Improving a minibinder against an acyltransferase from Alcanivoracaceae

Target sequence: MQLISRLRFFVVYVFFKVNFFVFGKDISFLGLPKLSYDTRFVRGRRVTIGYRFFCGRNCHIAAPAQIGDDVMFAGDVALVGGDHKFDEVSVPMNAAGRDVMKDIIIEDDVWVGFRAVILHGVHIGKGAVIAAGSIVTKNVDSYSIVAGNPAKHIRYRKMP

Starting binder sequence: SEEEELVEFAAELLAMVEKGEKISKETAARFNFMPKDVLLKEAERMEDEGDEEAEELYEDVINWFLMFMNMLKEAEAEEGN

Predicted starting complex, target first:
């Protein structure tokens, strides 16, 4: 049994490395992330993932991101990339190009709730909780619980 | 053994990734099917022995294969744009 467990770990590790490489997904990770089959990584977004990442169903990773250890995404979470430029009115927005995307930074021990949306460039501090359905447009303090659209600080987590 | 062949294949592919060598989608598909076959046989053995983790292994293997299929489907849609 121990030999099969070590073989499984290596094979799964190689599975992620090979498929991300073949399909042009710029993803690096520590340990083995727990991803659902319908997790989507948009090409050209560099994503780094720490240990013990969990991602629920139907998540959409469309922004560059640095994800720490022990981070959990519930289902339907979206990391959203840059918009089309819209200040040049002489061309249609779909022909104007896009603004530069900034990394989303998610520190260790962050819980991102069901159907939360996080905009590019947002920094989420260690141990924060993003309530379900929240639209996170600004940085979130460490250990803060935020909610709403746009997400606002509700309270800090209770210390043991 | 089938396990040894899988490990050798995995090691060869990992080395290609590290060197930046091209891997065809056909070769990637072959690799994705091979772990499915080997690990599903292991899950059946575990189930026959009453190992409670057999169901988790079945679910993991199915999840990996579906993930590969979704990446392939996404790539085909991007080529059609």
């Amino acid at each position: 049994m121990q030999l099969i467990s070590r073989l499984r770990f290596f094979v799964v590790y190689v599975f992620f490395k090979v498929n991300f490489f073949v399909f042009g997904k710029d993803i690096s990770f520590l340990g083995l992330p727990k991803l659902s089959y319908d997790t989507r990584f948009v090409r050209g977004r560099r994503v780094t993932i720490g240990y013990r990442f969990f991602c629920g169903r139907n998540c959409h990773i469309a922004a560059p991101a640095q994800i720490g250890d022990d981070v959990m995404f519930a289902g339907d979470v979206a990391l959203v990339g840059g918009d089309h430029k819209f200040d040049e009115v002489s061309v249609p927005m779909n022909a104007a190009g896009r603004d530069v995307m900034k990394d989303i930074i998610i520190e260790d021990d962050v819980w991102v709730g069901f159907r939360a949306v996080i905009l590019h460039g947002v920094h989420i501090g260690k141990g924060a909780v993003i309530a379900a359905g929240s639209i996170v447009t600004k940085n979130v303090d460490s250990y803060s619980i935020v909610a709403g659209n746009p997400a606002k600080h509700i309270r800090y987590r209770k210390m043991p | 053994s089938e396990e040894e062949e899988l490990v050798e294949f995995a090691a060869e592919l990992l080395a290609m990734v590290e060197k930046g060598e091209k891997i065809s989608k056909e070769t990637a598909a072959r690799f994705n099917f091979m772990p499915k076959d080997v690990l599903l046989k292991e899950a059946e053995r575990m189930e026959d022995e009453g190992d409670e983790e057999a169901e988790e292994l079945y679910e993991d293997v199915i999840n990996w294969f579906l993930m590969f299929m979704n990446m392939l489907k996404e790539a085909e849609a991007e080529e059609g744009n």

All structures here are computed, and each reported effect rests on a model's assessment of the predicted interface, with nothing measured.

Trial 1 applies Val61→Thr + Trp64→Ala to the starting binder, our first baseline. Predicted binding strength is far lower, and no reliable pose emerges. In the baseline, the binder's Trp64 on helix 3 lies against target Val12 and Phe15, while Val61 makes no lasting contact. Removing a large aromatic ring plausibly leaves a hydrophobic gap, although the threonine could also disturb the binder's own packing.

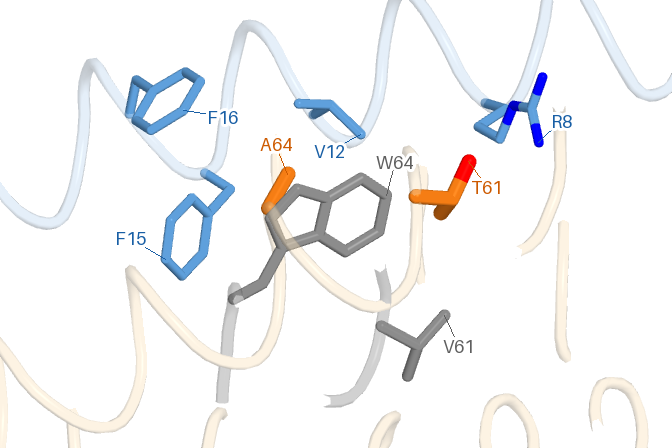
Trp64→Ala and Val61→Thr on the baseline's pose, with old side chains gray, new ones orange, and target Arg8, Val12, Phe15 and Phe16 blue. In every panel, a dashed line is a polar contact in that particular model; the text counts only contacts that most of the models share.

Trial 2 makes Glu3→Lys + Leu14→Lys + Glu21→Asp + Leu66→Tyr. This binder is predicted to be much looser than the baseline and cannot be placed with confidence. Leu14 on helix 1 normally meets target Tyr13, Val14 and Lys17, so lysine would bring a charge to a largely nonpolar patch beside another positive charge. That is only one suspect, since Glu3 rests on target Leu7, Leu66 rests on target Tyr37, and Glu21 grazes target Phe21.

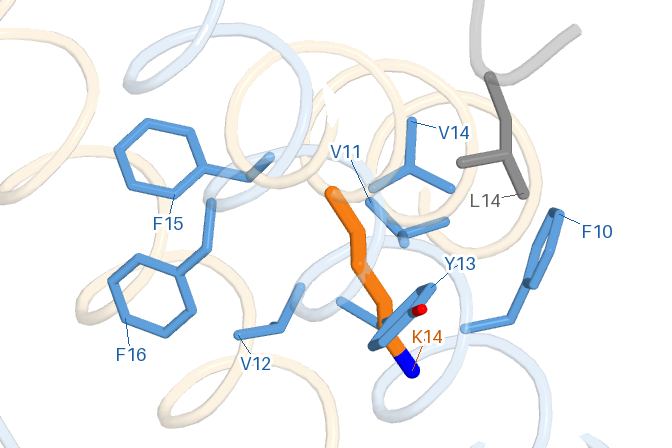
Leu14→Lys on the baseline's pose, near target Phe10, Tyr13 and Val14.

Trial 3 makes Leu39→Phe + Glu42→Asp, both on helix 2. Modelled recognition of the target is better. Leu39 has no stable contact, whereas phenylalanine reaches target Arg8 and Val11. The shorter Asp42 largely gives up glutamate's contact with target Ile4. Elsewhere, the binder's Ala11 meets target Phe10, its Phe31 meets target Val11, and its Asp60 forms a salt bridge with target Lys34. The added nonpolar coverage is a reasonable explanation, though neither edit is tested alone. Both enter the baseline.

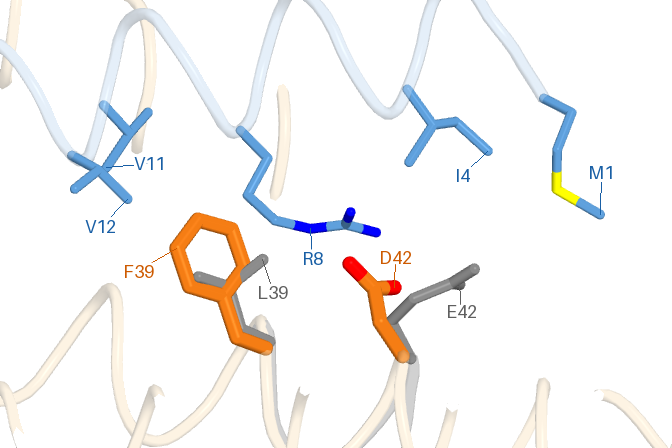
Leu39→Phe and Glu42→Asp near target Ile4, Arg8, Val11 and Val12.

Trial 4 makes Leu6→Ile + Leu57→Ile + Leu66→Asn + Glu78→Ile. Predicted binding is greatly diminished, with no dependable pose. The three binder leucines lie against target Val11, Arg8 and Tyr37 respectively, and Glu78 pairs with target Arg43. Isoleucine branches closer to the backbone than leucine, and asparagine is polar, so several contacts may suffer together.

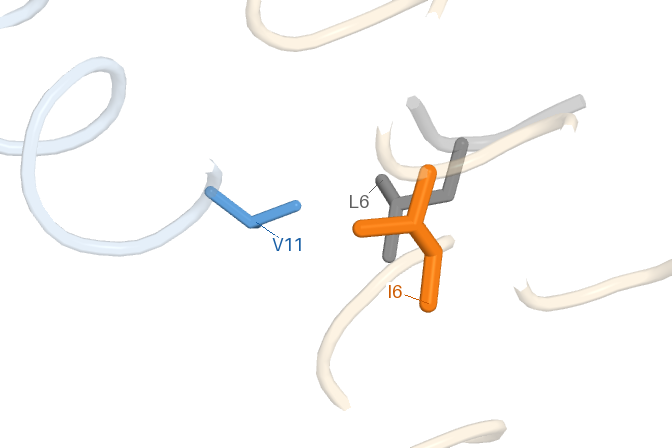
Leu6→Ile on the baseline's pose, beside target Val11.

Trial 5, Trp64→Ala + Ala75→Ser, yields a predicted looser binder. Ala64 still touches target Phe15 but no longer reaches target Val12, while Ser75 keeps alanine's contact with target Phe23. Some neighbouring contacts shift too. As in trial 1, removing the tryptophan accompanies a loss, suggesting that its broad ring matters.

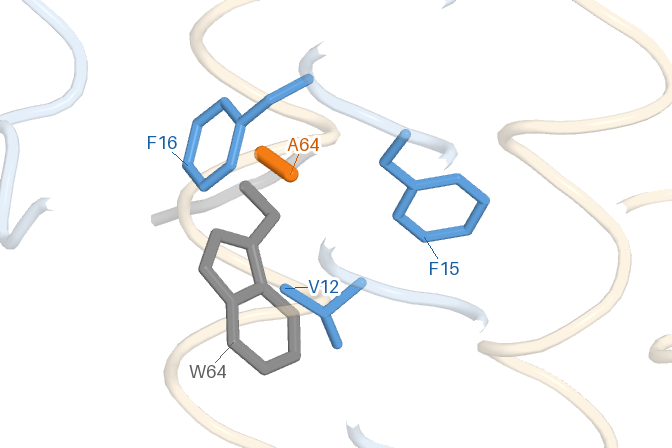
Trp64→Ala near target Val12, Phe15 and Phe16.

Trial 6 makes Leu14→Tyr + Met46→Arg. Predicted binding strength falls far below the baseline, and the model finds no convincing pose. The binder's Leu14 fits among target Phe10, Tyr13, Val14 and Lys17, where a rigid ring with a hydroxyl may fit poorly. Met46 only brushes target Arg8, but arginine there could introduce repulsion. Either edit could be responsible.

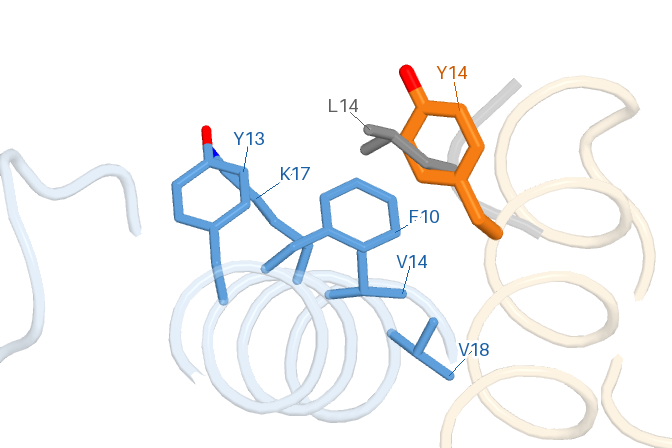
Leu14→Tyr among target Phe10, Tyr13, Val14, Lys17 and Val18.

Trial 7 makes Glu8→Ala + Pro35→Ile + Lys36→Tyr + Ala75→Ser. The result is a predicted tighter binder. On helix 2, Pro35 touches only target Val11, while isoleucine spans Val11 and Phe15. It also restores the backbone hydrogen bond donor that proline lacks, which may steady the helix. Tyr36 gains a glancing contact with target Phe15, position 8 stays off the interface, and Ser75 remains on target Phe23. The binder's Phe39 now reaches target Val12, though its Phe31 loses target Val11. Ile35 is an appealing explanation, but the credit belongs to the set, and all four edits are carried forward.

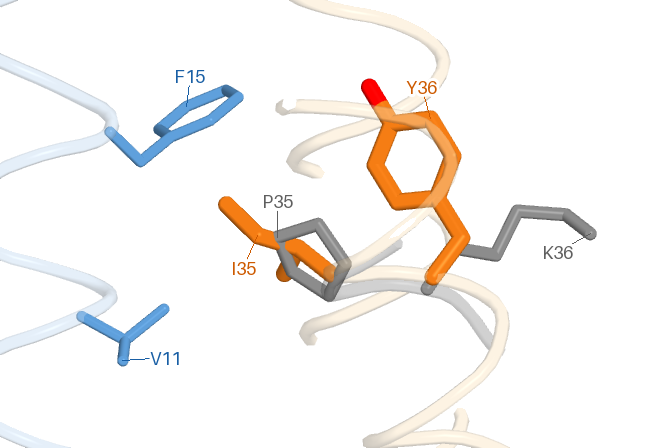
Pro35→Ile and Lys36→Tyr near target Val11 and Phe15.

Trial 8 makes Glu18→Asp + Arg45→Glu. Modelled recognition is about unchanged. Neither original residue holds a lasting contact. Asp18 just grazes target Lys17, which the binder's Val17 now also touches, and Glu45 stays clear of the target. These positions seem peripheral, and the baseline stands.

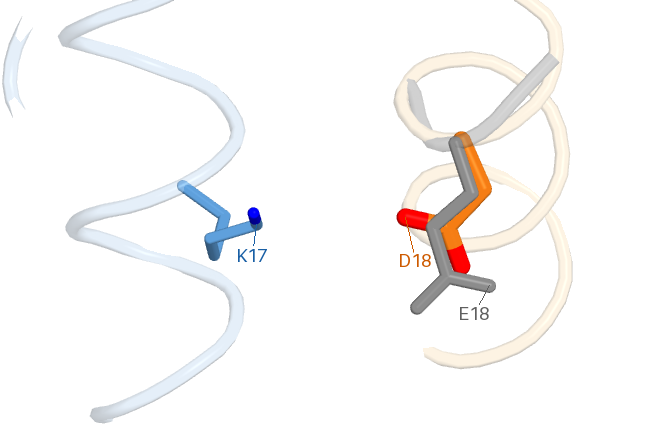
Glu18→Asp beside target Lys17.

Trial 9 makes Glu18→Asp + Asp51→Asn. Predicted binding appears unaffected. Asp18 again comes near target Lys17 without forming a salt bridge, and loop position 51 has no steady contact before or after. Proximity to an opposite charge does not guarantee a useful interaction, and the edits are not kept.

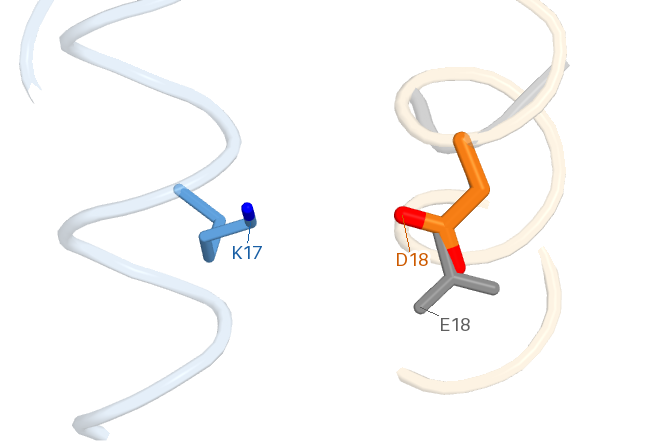
Glu18→Asp and the target's Lys17.

Trial 10, Ala28→Ile + Phe31→Met + Phe39→Glu + Glu78→Asp, yields a binder predicted to match the baseline. Ile28 extends alanine's contact with target Val22 to Val18 and Asn19. Met31 keeps target Val14 and Val18 but loses Phe15. Glu39 exchanges packing on target Val11 and Val12 for a salt bridge with target Arg8, while Asp78 loses the bridge to target Arg43. Gains and losses may cancel, and the baseline stays.

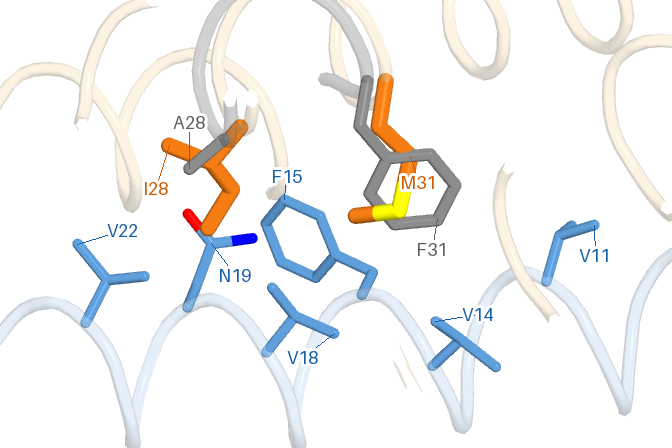
Phe31→Met and Ala28→Ile near target Val14, Phe15, Val18, Asn19 and Val22.

Trial 11 makes Leu6→Asn + Gly20→Leu + Ala28→Asp + Phe31→Tyr. Predicted binding strength is far lower, with no trustworthy pose. Polar groups arrive where the binder's Leu6 meets target Val11, its Ala28 meets Val22, and its Phe31 meets Val14, Phe15 and Val18. Burying such groups without partners is costly. Replacing Gly20, which skims target Phe21, may also strain its loop.

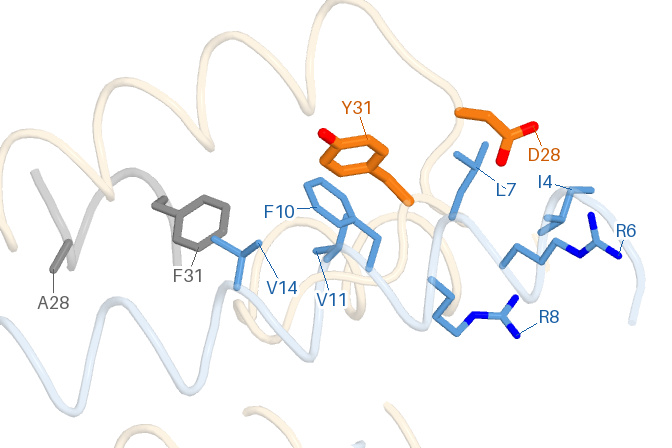
Phe31→Tyr and Ala28→Asp on the baseline's pose, with target residues including Phe10, Val11 and Val14.

Trial 12 makes Ala28→Glu + Met67→Trp + Phe68→Val + Glu78→Pro. This binder is predicted to be on par with the baseline. Trp67 keeps methionine's contacts with target Phe16, Leu35 and Tyr37 and adds Phe15, Asn19 and Phe20. Val68 touches target Phe15 in place of Phe23, and Pro78 abandons target Arg43. Glu28 spreads from target Val22 to Val18, Asn19 and Phe23, so a charge at this position can be tolerated. Packing lost at binder positions 14, 39 and 57 may offset the additions, and nothing is carried forward.

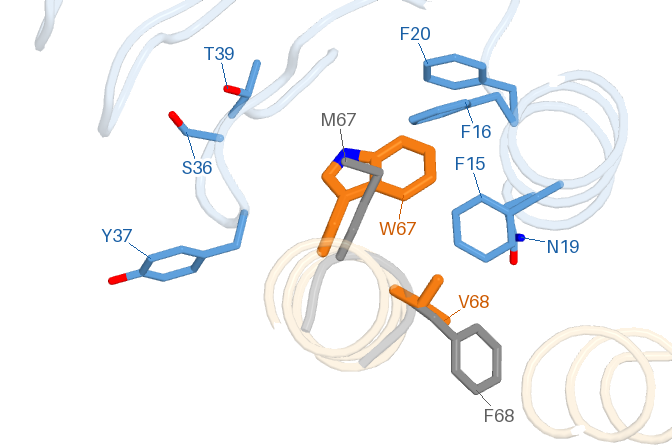
Met67→Trp and Phe68→Val near target Phe15, Phe16, Phe20 and Tyr37.

Trial 13 makes Leu6→Asn + Lys25→Glu + Asn32→Gly + Phe68→Val. Modelled recognition is much poorer. Asn6 lets go of target Val11, and Glu25 loses lysine's packing on target Val22 and Phe23. Gly32 loses the hydrogen bond to target Asn19 and most of the contact with Phe15, and glycine may also loosen helix 2. Val68 again shifts from target Phe23 to Phe15. Since that edit is tolerated in trial 12, the other three are likelier causes.

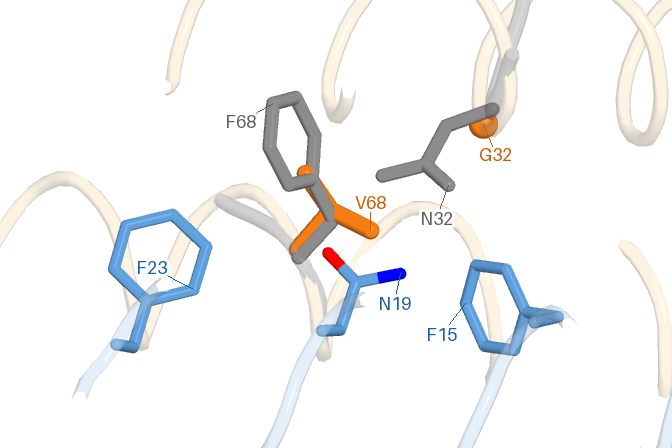
Phe68→Val and Asn32→Gly near target Phe15, Asn19 and Phe23.

Trial 14 makes Ser24→Phe + Phe31→Met. Predicted binding appears essentially the same. Loop position 24 only skims target Val22 with either side chain, so the ring finds little to cover. Met31 again keeps target Val14 and Val18 while losing Phe15, suggesting that a flexible nonpolar chain can serve here. The baseline is retained.

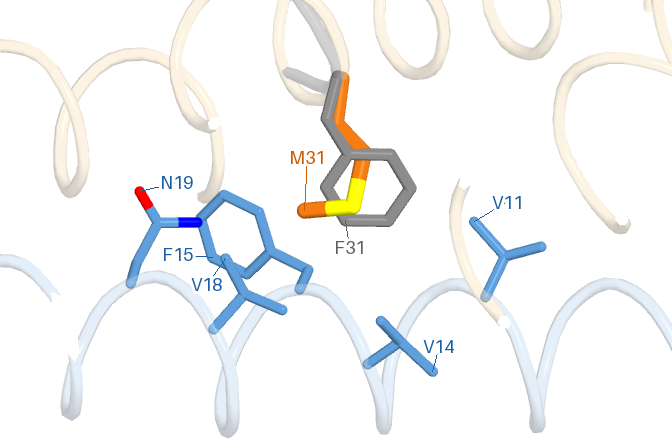
Phe31→Met near target Val14, Phe15 and Val18.

Trial 15, Gly20→Ser + Phe31→Trp + Asp42→Pro + Glu78→Ser, yields a far looser binder by prediction, without a reliable pose. Tryptophan may crowd the site against target Val14, Phe15 and Val18. Proline removes the salt bridge that the baseline's Asp42 makes with target Arg8 and may kink helix 2. The loop glycine and the bridge to target Arg43 also go, so the cause is unresolved.

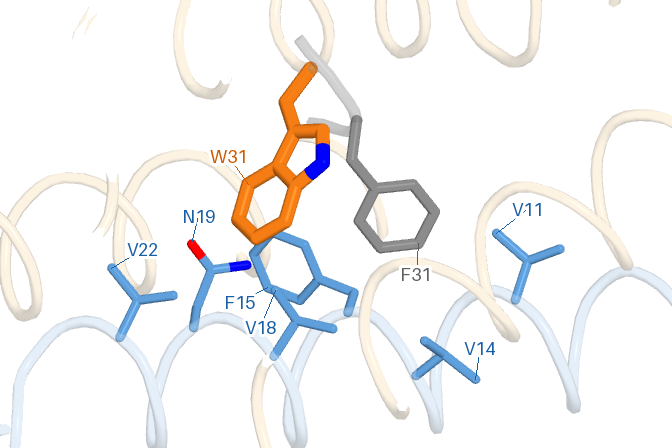
Phe31→Trp on the baseline's pose, near target Val14, Phe15 and Val18.

Trial 16 makes Leu72→Ser + Glu78→Lys. Predicted binding strength is level with the baseline. Ser72 still touches target Phe23, as leucine does, and Lys78 replaces the salt bridge to target Arg43 with a close approach of like charges. Together with trials 10 and 12, this suggests that the bridge contributes little. The edits are not adopted.

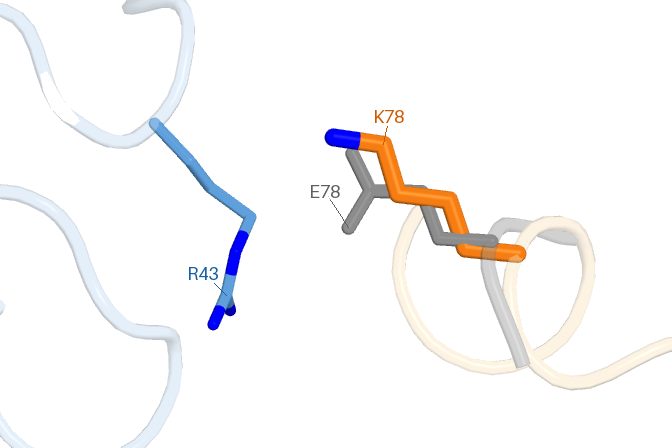
Glu78→Lys beside target Arg43.

The best design overall is that of trial 7, predicted to bind far better than the start. It carries Glu8→Ala + Pro35→Ile + Lys36→Tyr + Leu39→Phe + Glu42→Asp + Ala75→Ser.

Final binder sequence: SEEEELVAFAAELLAMVEKGEKISKETAARFNFMIYDVFLKDAERMEDEGDEEAEELYEDVINWFLMFMNMLKESEAEEGN

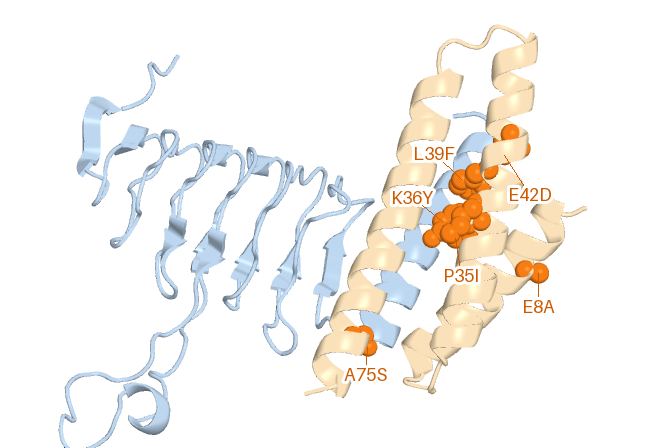
The final complex, with the target pale blue, the binder pale orange, and side chains that differ from the start as orange spheres.

The predictions favor broad nonpolar coverage of the target helix from Leu7 to Phe23, especially Val11, Val12, Val14, Phe15 and Val18. On the binder, that means leucines at 6 and 14, phenylalanine or methionine at 31, isoleucine at 35 and tryptophan at 64. Phenylalanine suits position 39, although a glutamate pairing with target Arg8 is tolerated in one combination. Binder Leu66 and Met67 cover target Tyr37, and position 67 has room for tryptophan when 68 is valine.

The favored design also keeps polar partners: binder Asn32 with target Asn19, Asp42 with target Arg8, and Asn63 and Asn70 with the target backbone at Leu35 and Tyr37, though their separate worth is untested. Binder positions 18, 24, 45, 51, 72 and 78 appear permissive. With the caution that every loss involves several edits, the predictions argue against shrinking Trp64, replacing Leu6, Leu14, Leu66 or Gly20, enlarging Phe31, and introducing glycine or proline within helix 2.